Designing an antibody Fv against Protein CEBPZOS-like

The target is Protein CEBPZOS-like, from Euteleostomi: MNPQSSIRFFKKILILEIIGVLGAYTLYYKMNSSEDFRHKMKRRWPSVLEVYYKSNEWAGIYGLKEMDEEKWLTKKP

The starting binder, with its heavy and light chains each numbered sequentially: VH: QVQLQESGPGLVKPSQTLSLTCSFSGFSLTDDHLGVGWIRQPSGKGLEWLAYIDSDDFKQYNPSLKSRLTISKDTSKNQVSLKITSVTAADTAVYFCARIFYEKIDYWGQGTLVTVSS VL: DIQMTQSTSSLSASVGDRVTITCRASQRINLHLAWYQQKPGKAVKLLIYYASRLYSGVPSRFSGSGSGTDYTLTISSLQQEDFATYFCQQLYKYPPTFGQGTKLEIK

Backbone model:
Amino acid sequence: MNPQSSIRFFKKILILEIIGVLGAYTLYYKMNSSEDFRHKMKRRWPSVLEVYYKSNEWAGIYGLKEMDEEKWLTKKP
Amino acid sequence: QVQLQESGPGLVKPSQTLSLTCSFSGFSLTDDHLGVGWIRQPSGKGLEWLAYIDSDDFKQYNPSLKSRLTISKDTSKNQVSLKITSVTAADTAVYFCARIFYEKIDYWGQGTLVTVSS
Amino acid sequence: DIQMTQSTSSLSASVGDRVTITCRASQRINLHLAWYQQKPGKAVKLLIYYASRLYSGVPSRFSGSGSGTDYTLTISSLQQEDFATYFCQQLYKYPPTFGQGTKLEIK
Repeated sequence: MNPQSSIRFFKKILILEIIGVLGAYTLYYKMNSSEDFRHKMKRRWPSVLEVYYKSNEWAGIYGLKEMDEEKWLTKKP
Repeated sequence: QVQLQESGPGLVKPSQTLSLTCSFSGFSLTDDHLGVGWIRQPSGKGLEWLAYIDSDDFKQYNPSLKSRLTISKDTSKNQVSLKITSVTAADTAVYFCARIFYEKIDYWGQGTLVTVSS
Repeated sequence: DIQMTQSTSSLSASVGDRVTITCRASQRINLHLAWYQQKPGKAVKLLIYYASRLYSGVPSRFSGSGSGTDYTLTISSLQQEDFATYFCQQLYKYPPTFGQGTKLEIK
């Protein structure tokens, strides 16, 4: 394998990592800014949403999960 | 006024595919967090959740039945369909469709009886 | 799956009685419990959601309470139209699961 093939392979890996970081940041931003999006996540990816809630508790922010759940149950169509 | 009505074949032979249609009025599957679900009740037994579909075409199935279930919608006709493959006598039940808004099942149809018998 | 158990399958009562129906979850469900009324040939009606919240148009004689794993539906003064089957349902974890029902009959 020549050095130029290794460089191209390395660049592909780096691009994939950047895409992954941007995706994770976008997901975090949406979860942090929208209770409606968090409800969609509860149905689609409940384990990811649970990690988000636990990370907030780790940071000392408690009760967000319970507030969301109450809001979702009281929403009017 | 929100209304849902189930329709089905009444009688299905074992190993065939059961097809159900929910026709609804008073709402549309264009609103976020609205969905339609299917629930069944075998004679003299409890209710069993089957499937859910929402306005974004996101689908959820009961894990114990997932391999046999297909849910779909036709938003222009205000219809949701459920198919259950390879039916047996255990699939004999009254089948309900219902509207789900966020975490509430707030409107139910009257139910349609489906019997699986040779 | 979270199992929902209603220990009483049938309950006899008279008009005017106070009736209590119980529901137990196999794990904590954090108030994510609803109560429904089912009559033969009629659409199922939502009565109570979030363990204690009365759904729109439901008479005030219905109430819900409980926490953790143990929940109750109470009818404070039973009316003729209240003879039906009542069941609980959780939506704390997917899939939603239902109790087997408690049939309320005329004594």

All structures and binding outcomes here are computed predictions, not measurements.

Round 1. Problem: If heavy D54->K and heavy I100->V are made, would you expect a stronger or weaker binder? Solution: Far weaker, by prediction. Heavy D54 starts in a salt bridge with target R44, while heavy I100 only grazes target R43. The variant cannot be placed reliably. Lysine facing arginines plausibly brings repulsion, though the mutations are not tested separately. The starting design remains the baseline.

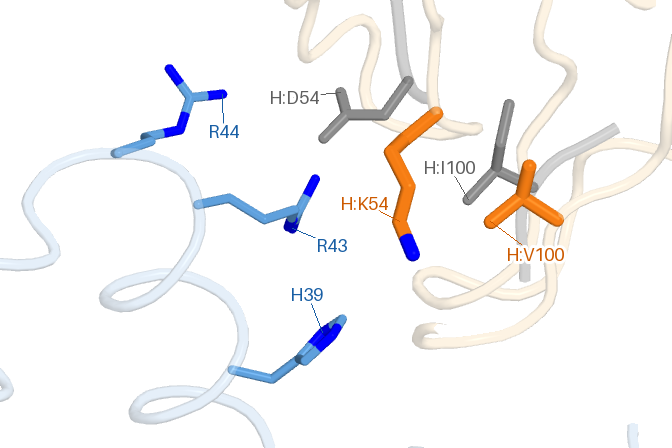
Heavy D54->K and I100->V near target H39, R43 and R44, with old side chains gray, new ones orange and target residues blue. In every panel, a dashed line is a polar contact in that particular model; some don't hold up in repeat predictions, and the text doesn't count them.

Round 2. Problem: How should a variant with light Y50->W and light R53->A rank against the baseline? Solution: About level in predicted binding, so neither is kept. At light 50, tryptophan still lies against target L73 but trades target E70 for E69. Alanine gives up the packing and salt bridge of light R53 with target E70, suggesting that these are dispensable or that the larger ring compensates.

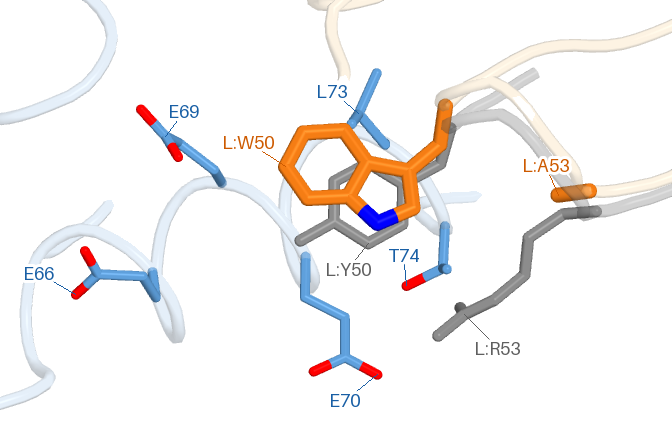
Light Y50->W and R53->A with target E66, E69, E70, L73 and T74.

Round 3. Problem: Which better describes the variant with heavy F58->Y and heavy Y102->K, stronger than the baseline or weaker? Solution: A far weaker binder is predicted. In the baseline, heavy F58 rests on target R43 and R44. Heavy Y102 hydrogen-bonds to target D36, nestles against H39, W72 and K75, and reaches R43 through its backbone. No dependable pose emerges, but replacing this well-connected ring with a flexible positive side chain is the likelier cause.

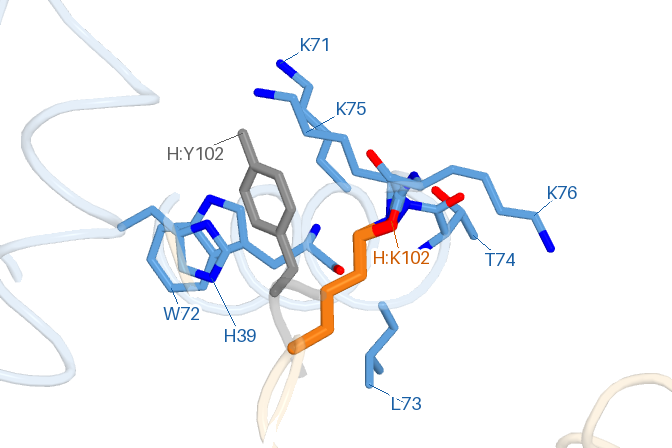
Heavy Y102->K with target H39 and the stretch from K71 to K76.

Round 4. Problem: Do heavy H33->E and heavy F58->D hurt or help binding? Solution: They are predicted to hurt. Heavy H33 fits against target D36, H39 and K40 and hydrogen-bonds to H39, while heavy F58 covers target R43 and R44. The variant's contacts are uncertain. Acids might seem suited to this basic patch, but charge apparently does not make up for losing both rings.

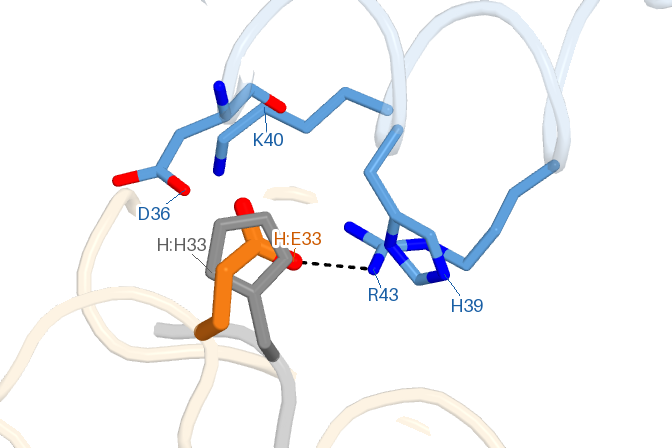
Heavy H33->E beside target D36, H39, K40 and R43.

Round 5. Problem: With heavy F58->S and light L91->F, would you call the result stronger or weaker? Solution: Weaker, as modelled. Serine removes the ring lying on target R43 and R44, and phenylalanine adds bulk where light L91 just brushes target K42. Without a trustworthy pose, the contacts cannot say which matters.

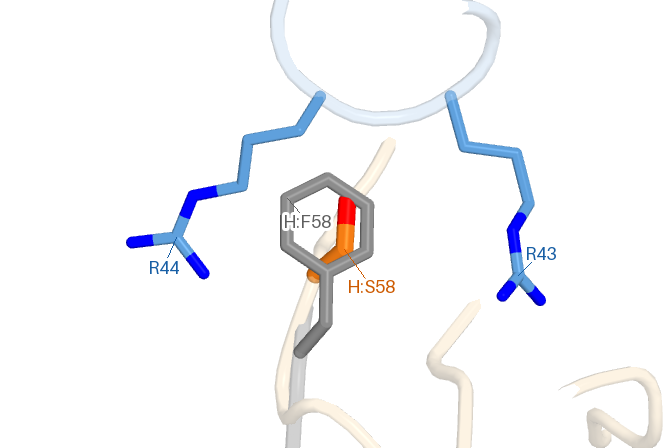
Heavy F58->S beside target R43 and R44.

Round 6. Problem: Where does a variant with heavy F58->V and light H32->Q rank against the baseline? Solution: Above it in predicted binding, and both mutations carry forward. Valine still packs against target R43 and R44, so heavy 58 needs no ring. Light H32 only rests on target E69, whereas glutamine hydrogen-bonds to it and also reaches L73, a possible source of the gain. Heavy D54 shifts its salt bridge from target R44 to R43, and heavy D56 loses its bridges to target K40 and R44. Neither mutation can be credited alone.

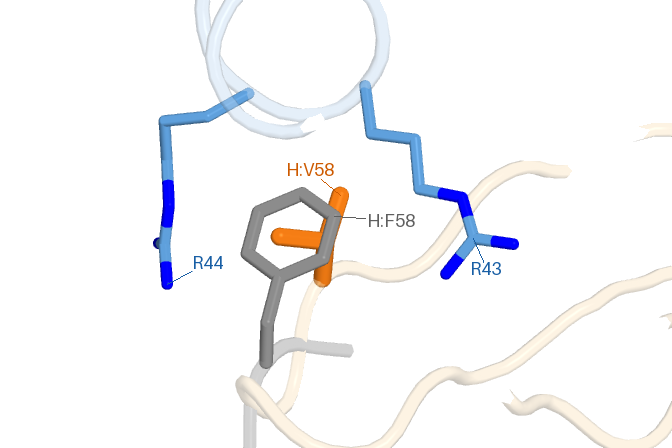
Heavy F58->V beside target R43 and R44.

Round 7. Problem: Is a variant with heavy Y52->W and heavy E103->K better described as stronger or weaker than the baseline? Solution: Far weaker, in the prediction. Heavy Y52 packs and hydrogen-bonds with target R43. Heavy E103 hydrogen-bonds to target H39 and lies against H39, W72 and L73. The variant finds no convincing placement. Reversing a charge near basic target residues could be responsible, as could crowding by tryptophan.

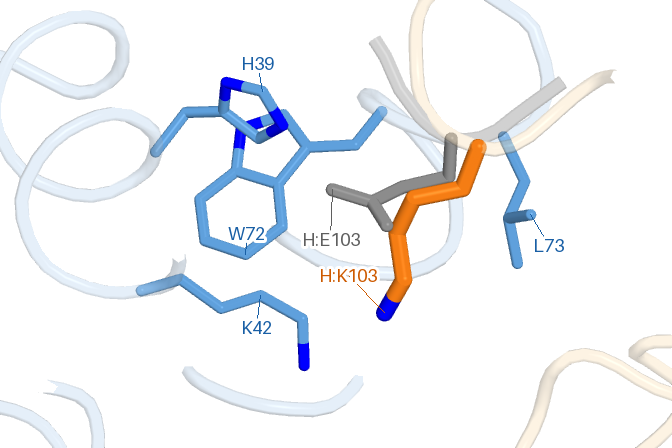
Heavy E103->K, overlaid on the earlier design's pose, with target H39, K42, W72 and L73.

Round 8. Problem: Do heavy V58->N and heavy F101->Y help or hurt? Solution: Neither; computed binding is comparable, and the baseline stays. Asparagine keeps the packing on target R43 and R44 and adds a hydrogen bond to R44. Tyrosine covers target K75, K76 and P77 as phenylalanine does. Heavy E103 gains bonds to target R43 and W72 while heavy H33 and D54 let go of R43, so the changes may cancel.

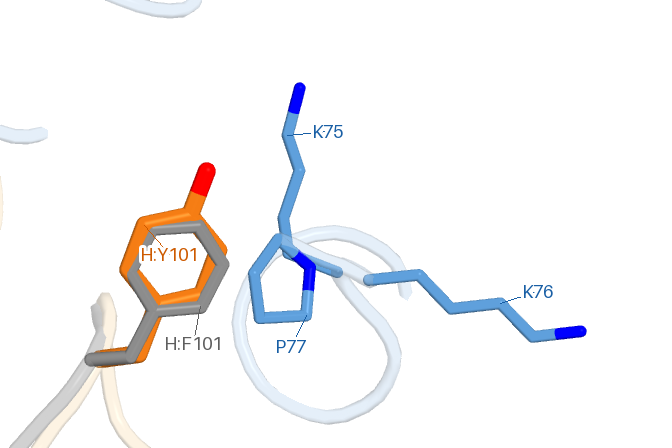
Heavy F101->Y against target K75, K76 and P77.

Round 9. Problem: If heavy K104->L is made, is the binder stronger or weaker? Solution: Stronger, by prediction, and this becomes the baseline. Lysine hydrogen-bonds to the backbone of target K75, while leucine merely grazes L73, so direct contacts do not explain the gain. Removing a positive charge near a basic surface may help. The neighbouring heavy E103 also gains a salt bridge with target R43 and a backbone-to-backbone hydrogen bond with W72. Heavy Q60 picks up target R43 as heavy H33 and D54 release it.

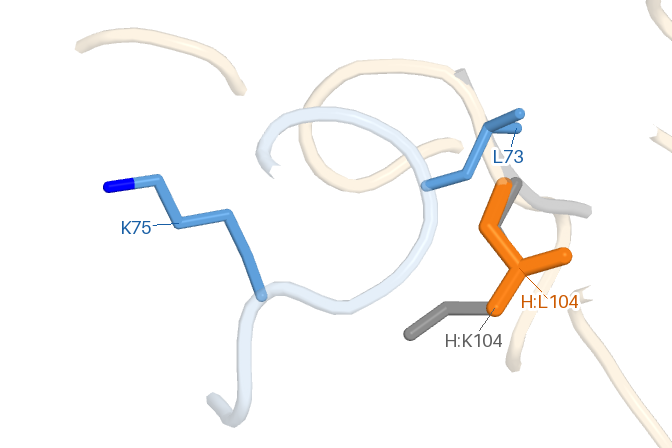
Heavy K104->L near target L73 and K75.

Round 10. Problem: How should heavy D57->Y with light Y50->H rank against the baseline? Solution: Far below it in predicted binding. Heavy D57 hardly touches target R44, and its replacement makes no lasting contact. Histidine at light 50 meets target E70, L73 and T74 just as tyrosine does. The cost may be indirect: heavy D32 stops packing on target K40, and heavy E103 loses its hold on target W72.

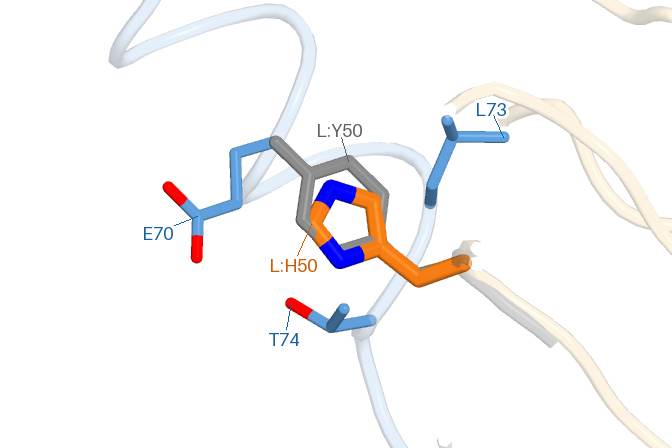
Light Y50->H against target E70, L73 and T74.

Round 11. Problem: Which fits heavy F101->Y with light P96->W, a stronger binder or a weaker one? Solution: Neither; it is predicted to bind equivalently and is not kept. Tyrosine at heavy 101 retains target K75 and P77 but not K76. Light 96 has no steady hold on the target as either proline or tryptophan, so the added bulk appears to offer little.

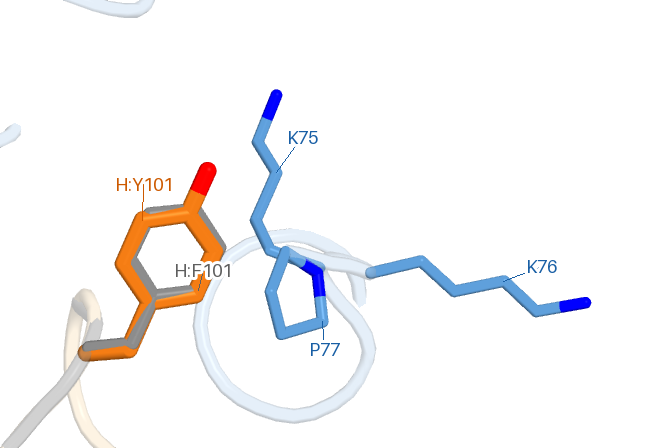
Heavy F101->Y near target K75, K76 and P77.

Round 12. Problem: Does heavy H33->Y hurt or help binding? Solution: It is predicted to hurt greatly. Histidine packs against target D36, H39 and K40 and hydrogen-bonds to H39, and tyrosine keeps none of this. Heavy D32 also loses its salt bridge with target K40, although heavy D56 forms one. This lone mutation shows that heavy H33 matters, probably because its compact polar ring fits where a longer one cannot.

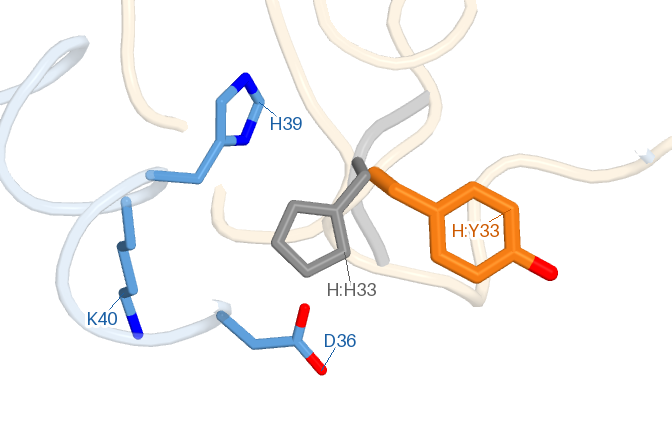
Heavy H33->Y beside target D36, H39 and K40.

Round 13. Problem: If heavy Y52->L and light L91->A are made, would you expect stronger or weaker binding? Solution: Stronger, as computed, and both join the baseline. Leucine at heavy 52 gives up tyrosine's packing and hydrogen bond with target R43, while light 91 still touches target L73 as alanine. Heavy H33 and D54 regain target R43, heavy Q60 loses a hydrogen bond to it, and heavy E103 leaves target K42. Smaller side chains may let the loops settle better, but the contacts give no clear explanation.

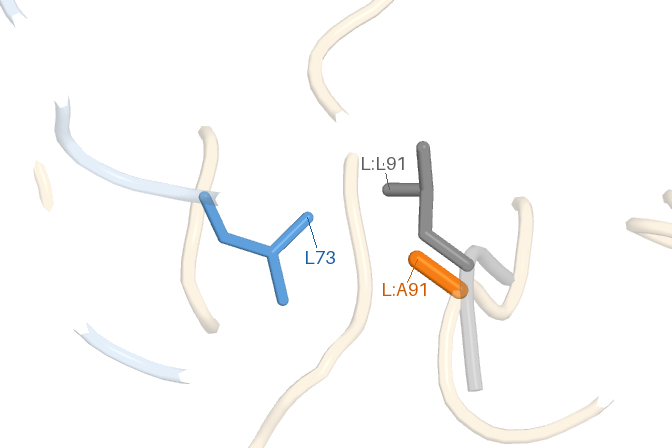
Light L91->A beside target L73.

Round 14. Problem: Where should heavy H33->S with heavy V58->D rank against the baseline? Solution: Below it in predicted binding. Serine loses all of histidine's contacts with target D36, H39, K40 and R43. Aspartate at heavy 58 gains a salt bridge with target R44 but no longer packs on R43. Given round 12, the missing histidine is a likely contributor.

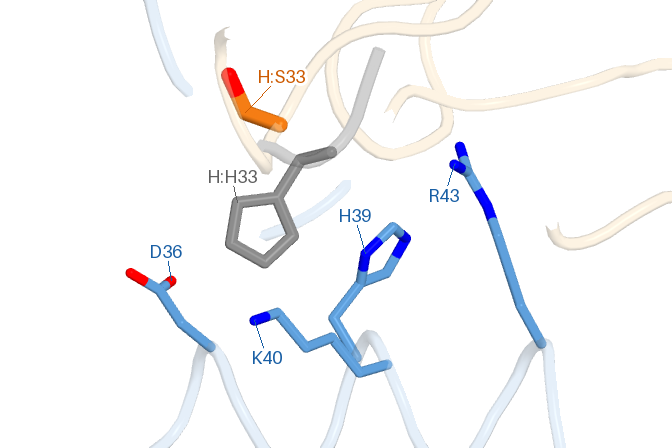
Heavy H33->S with target D36, H39, K40 and R43.

Round 15. Problem: Does light Y50->H alone make a stronger binder than the baseline, or a weaker one? Solution: A weaker one, by prediction. Both rings lie against target E70, L73 and T74. However, heavy E103 loses its salt bridge with target R43 and its packing on L73, and light Q32 loses its hydrogen bond to target E69. Although heavy L104 now packs on target L73, tyrosine seems to support the surrounding interface better.

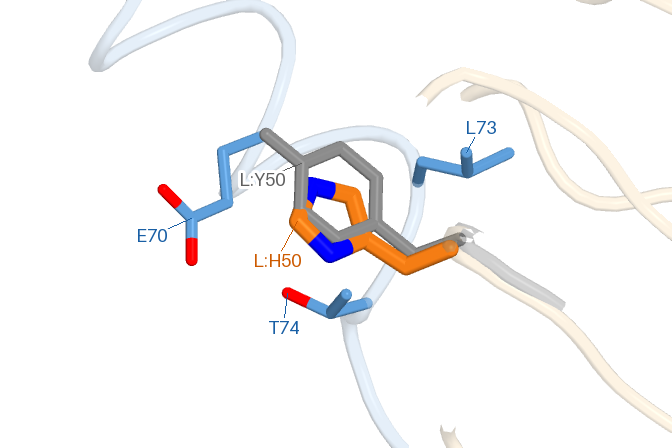
Light Y50->H with target E70, L73 and T74.

Round 16. Problem: Does light Y49->D help or hurt? Solution: Neither, as modelled, so the baseline is unchanged. This framework tyrosine rests on target T74, whereas aspartate only skims L73 and T74. The ring's contact apparently contributes little.

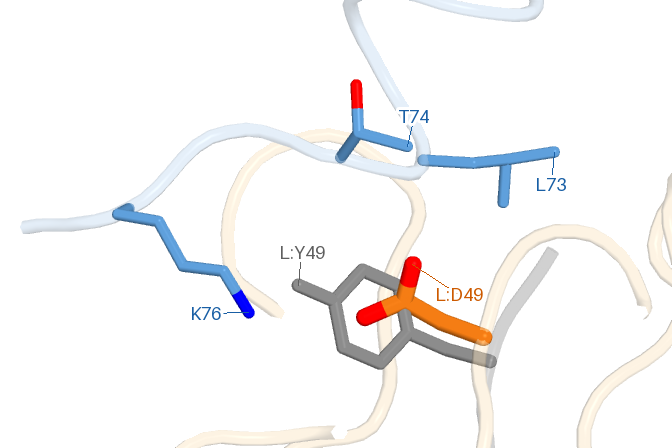
Light Y49->D near target L73, T74 and K76.

Round 17. Problem: With heavy H33->Y and heavy Y102->L, would you call the result stronger or weaker? Solution: Far weaker, in the prediction. Tyrosine at heavy 33 packs and hydrogen-bonds with target D36 but abandons H39, K40 and R43. Leucine at heavy 102 keeps the packing on target H39, W72 and K75 and the backbone bond to R43, yet loses the hydrogen bonds to D36 and H39. Heavy D32 again loses its salt bridge with target K40. Round 12 suggests that heavy H33->Y could account for much of the drop.

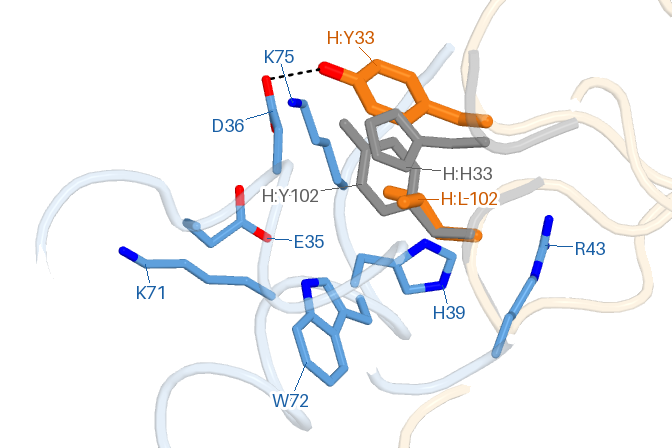
Heavy Y102->L and H33->Y among target residues including D36, H39, R43, W72 and K75.

The best design is the baseline from round 13, carrying heavy Y52->L, F58->V and K104->L with light H32->Q and L91->A. It is predicted to bind far better than the start, with moderate confidence in the modelled interface.

Its sequence: VH: QVQLQESGPGLVKPSQTLSLTCSFSGFSLTDDHLGVGWIRQPSGKGLEWLALIDSDDVKQYNPSLKSRLTISKDTSKNQVSLKITSVTAADTAVYFCARIFYELIDYWGQGTLVTVSS VL: DIQMTQSTSSLSASVGDRVTITCRASQRINLQLAWYQQKPGKAVKLLIYYASRLYSGVPSRFSGSGSGTDYTLTISSLQQEDFATYFCQQAYKYPPTFGQGTKLEIK

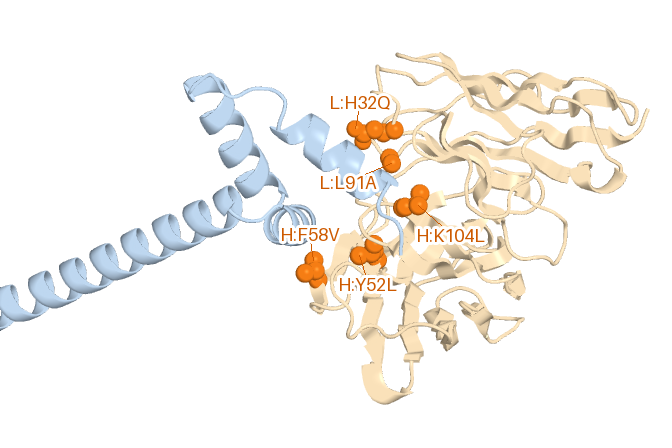
The whole final complex, with the target pale blue, the binder pale orange and side chains that differ from the start as orange spheres.

What does this target want from a binder? Along the target helix spanning D36 to R44, the predictions favor histidine at heavy 33 and acids at heavy 32, 54 and 103 to meet target K40 and R43. Tyrosine at heavy 102 links that helix to target W72 and K75, although heavy 54, 102 and 103 are only ever mutated alongside other positions. Valine suffices at heavy 58 to cover the target's arginines.

From target E69 to P77, the predictions favor tyrosine over histidine at light 50 and leucine over lysine at heavy 104, and accept phenylalanine or tyrosine at heavy 101. A hydrogen-bonding glutamine at light 32 and smaller side chains at heavy 52 and light 91 each belong to a favored pair, while light 49 and 53 look tolerant. The predictions argue against replacing heavy H33, introducing lysine opposite the target's basic residues, or assuming that an extra salt bridge will repay lost packing.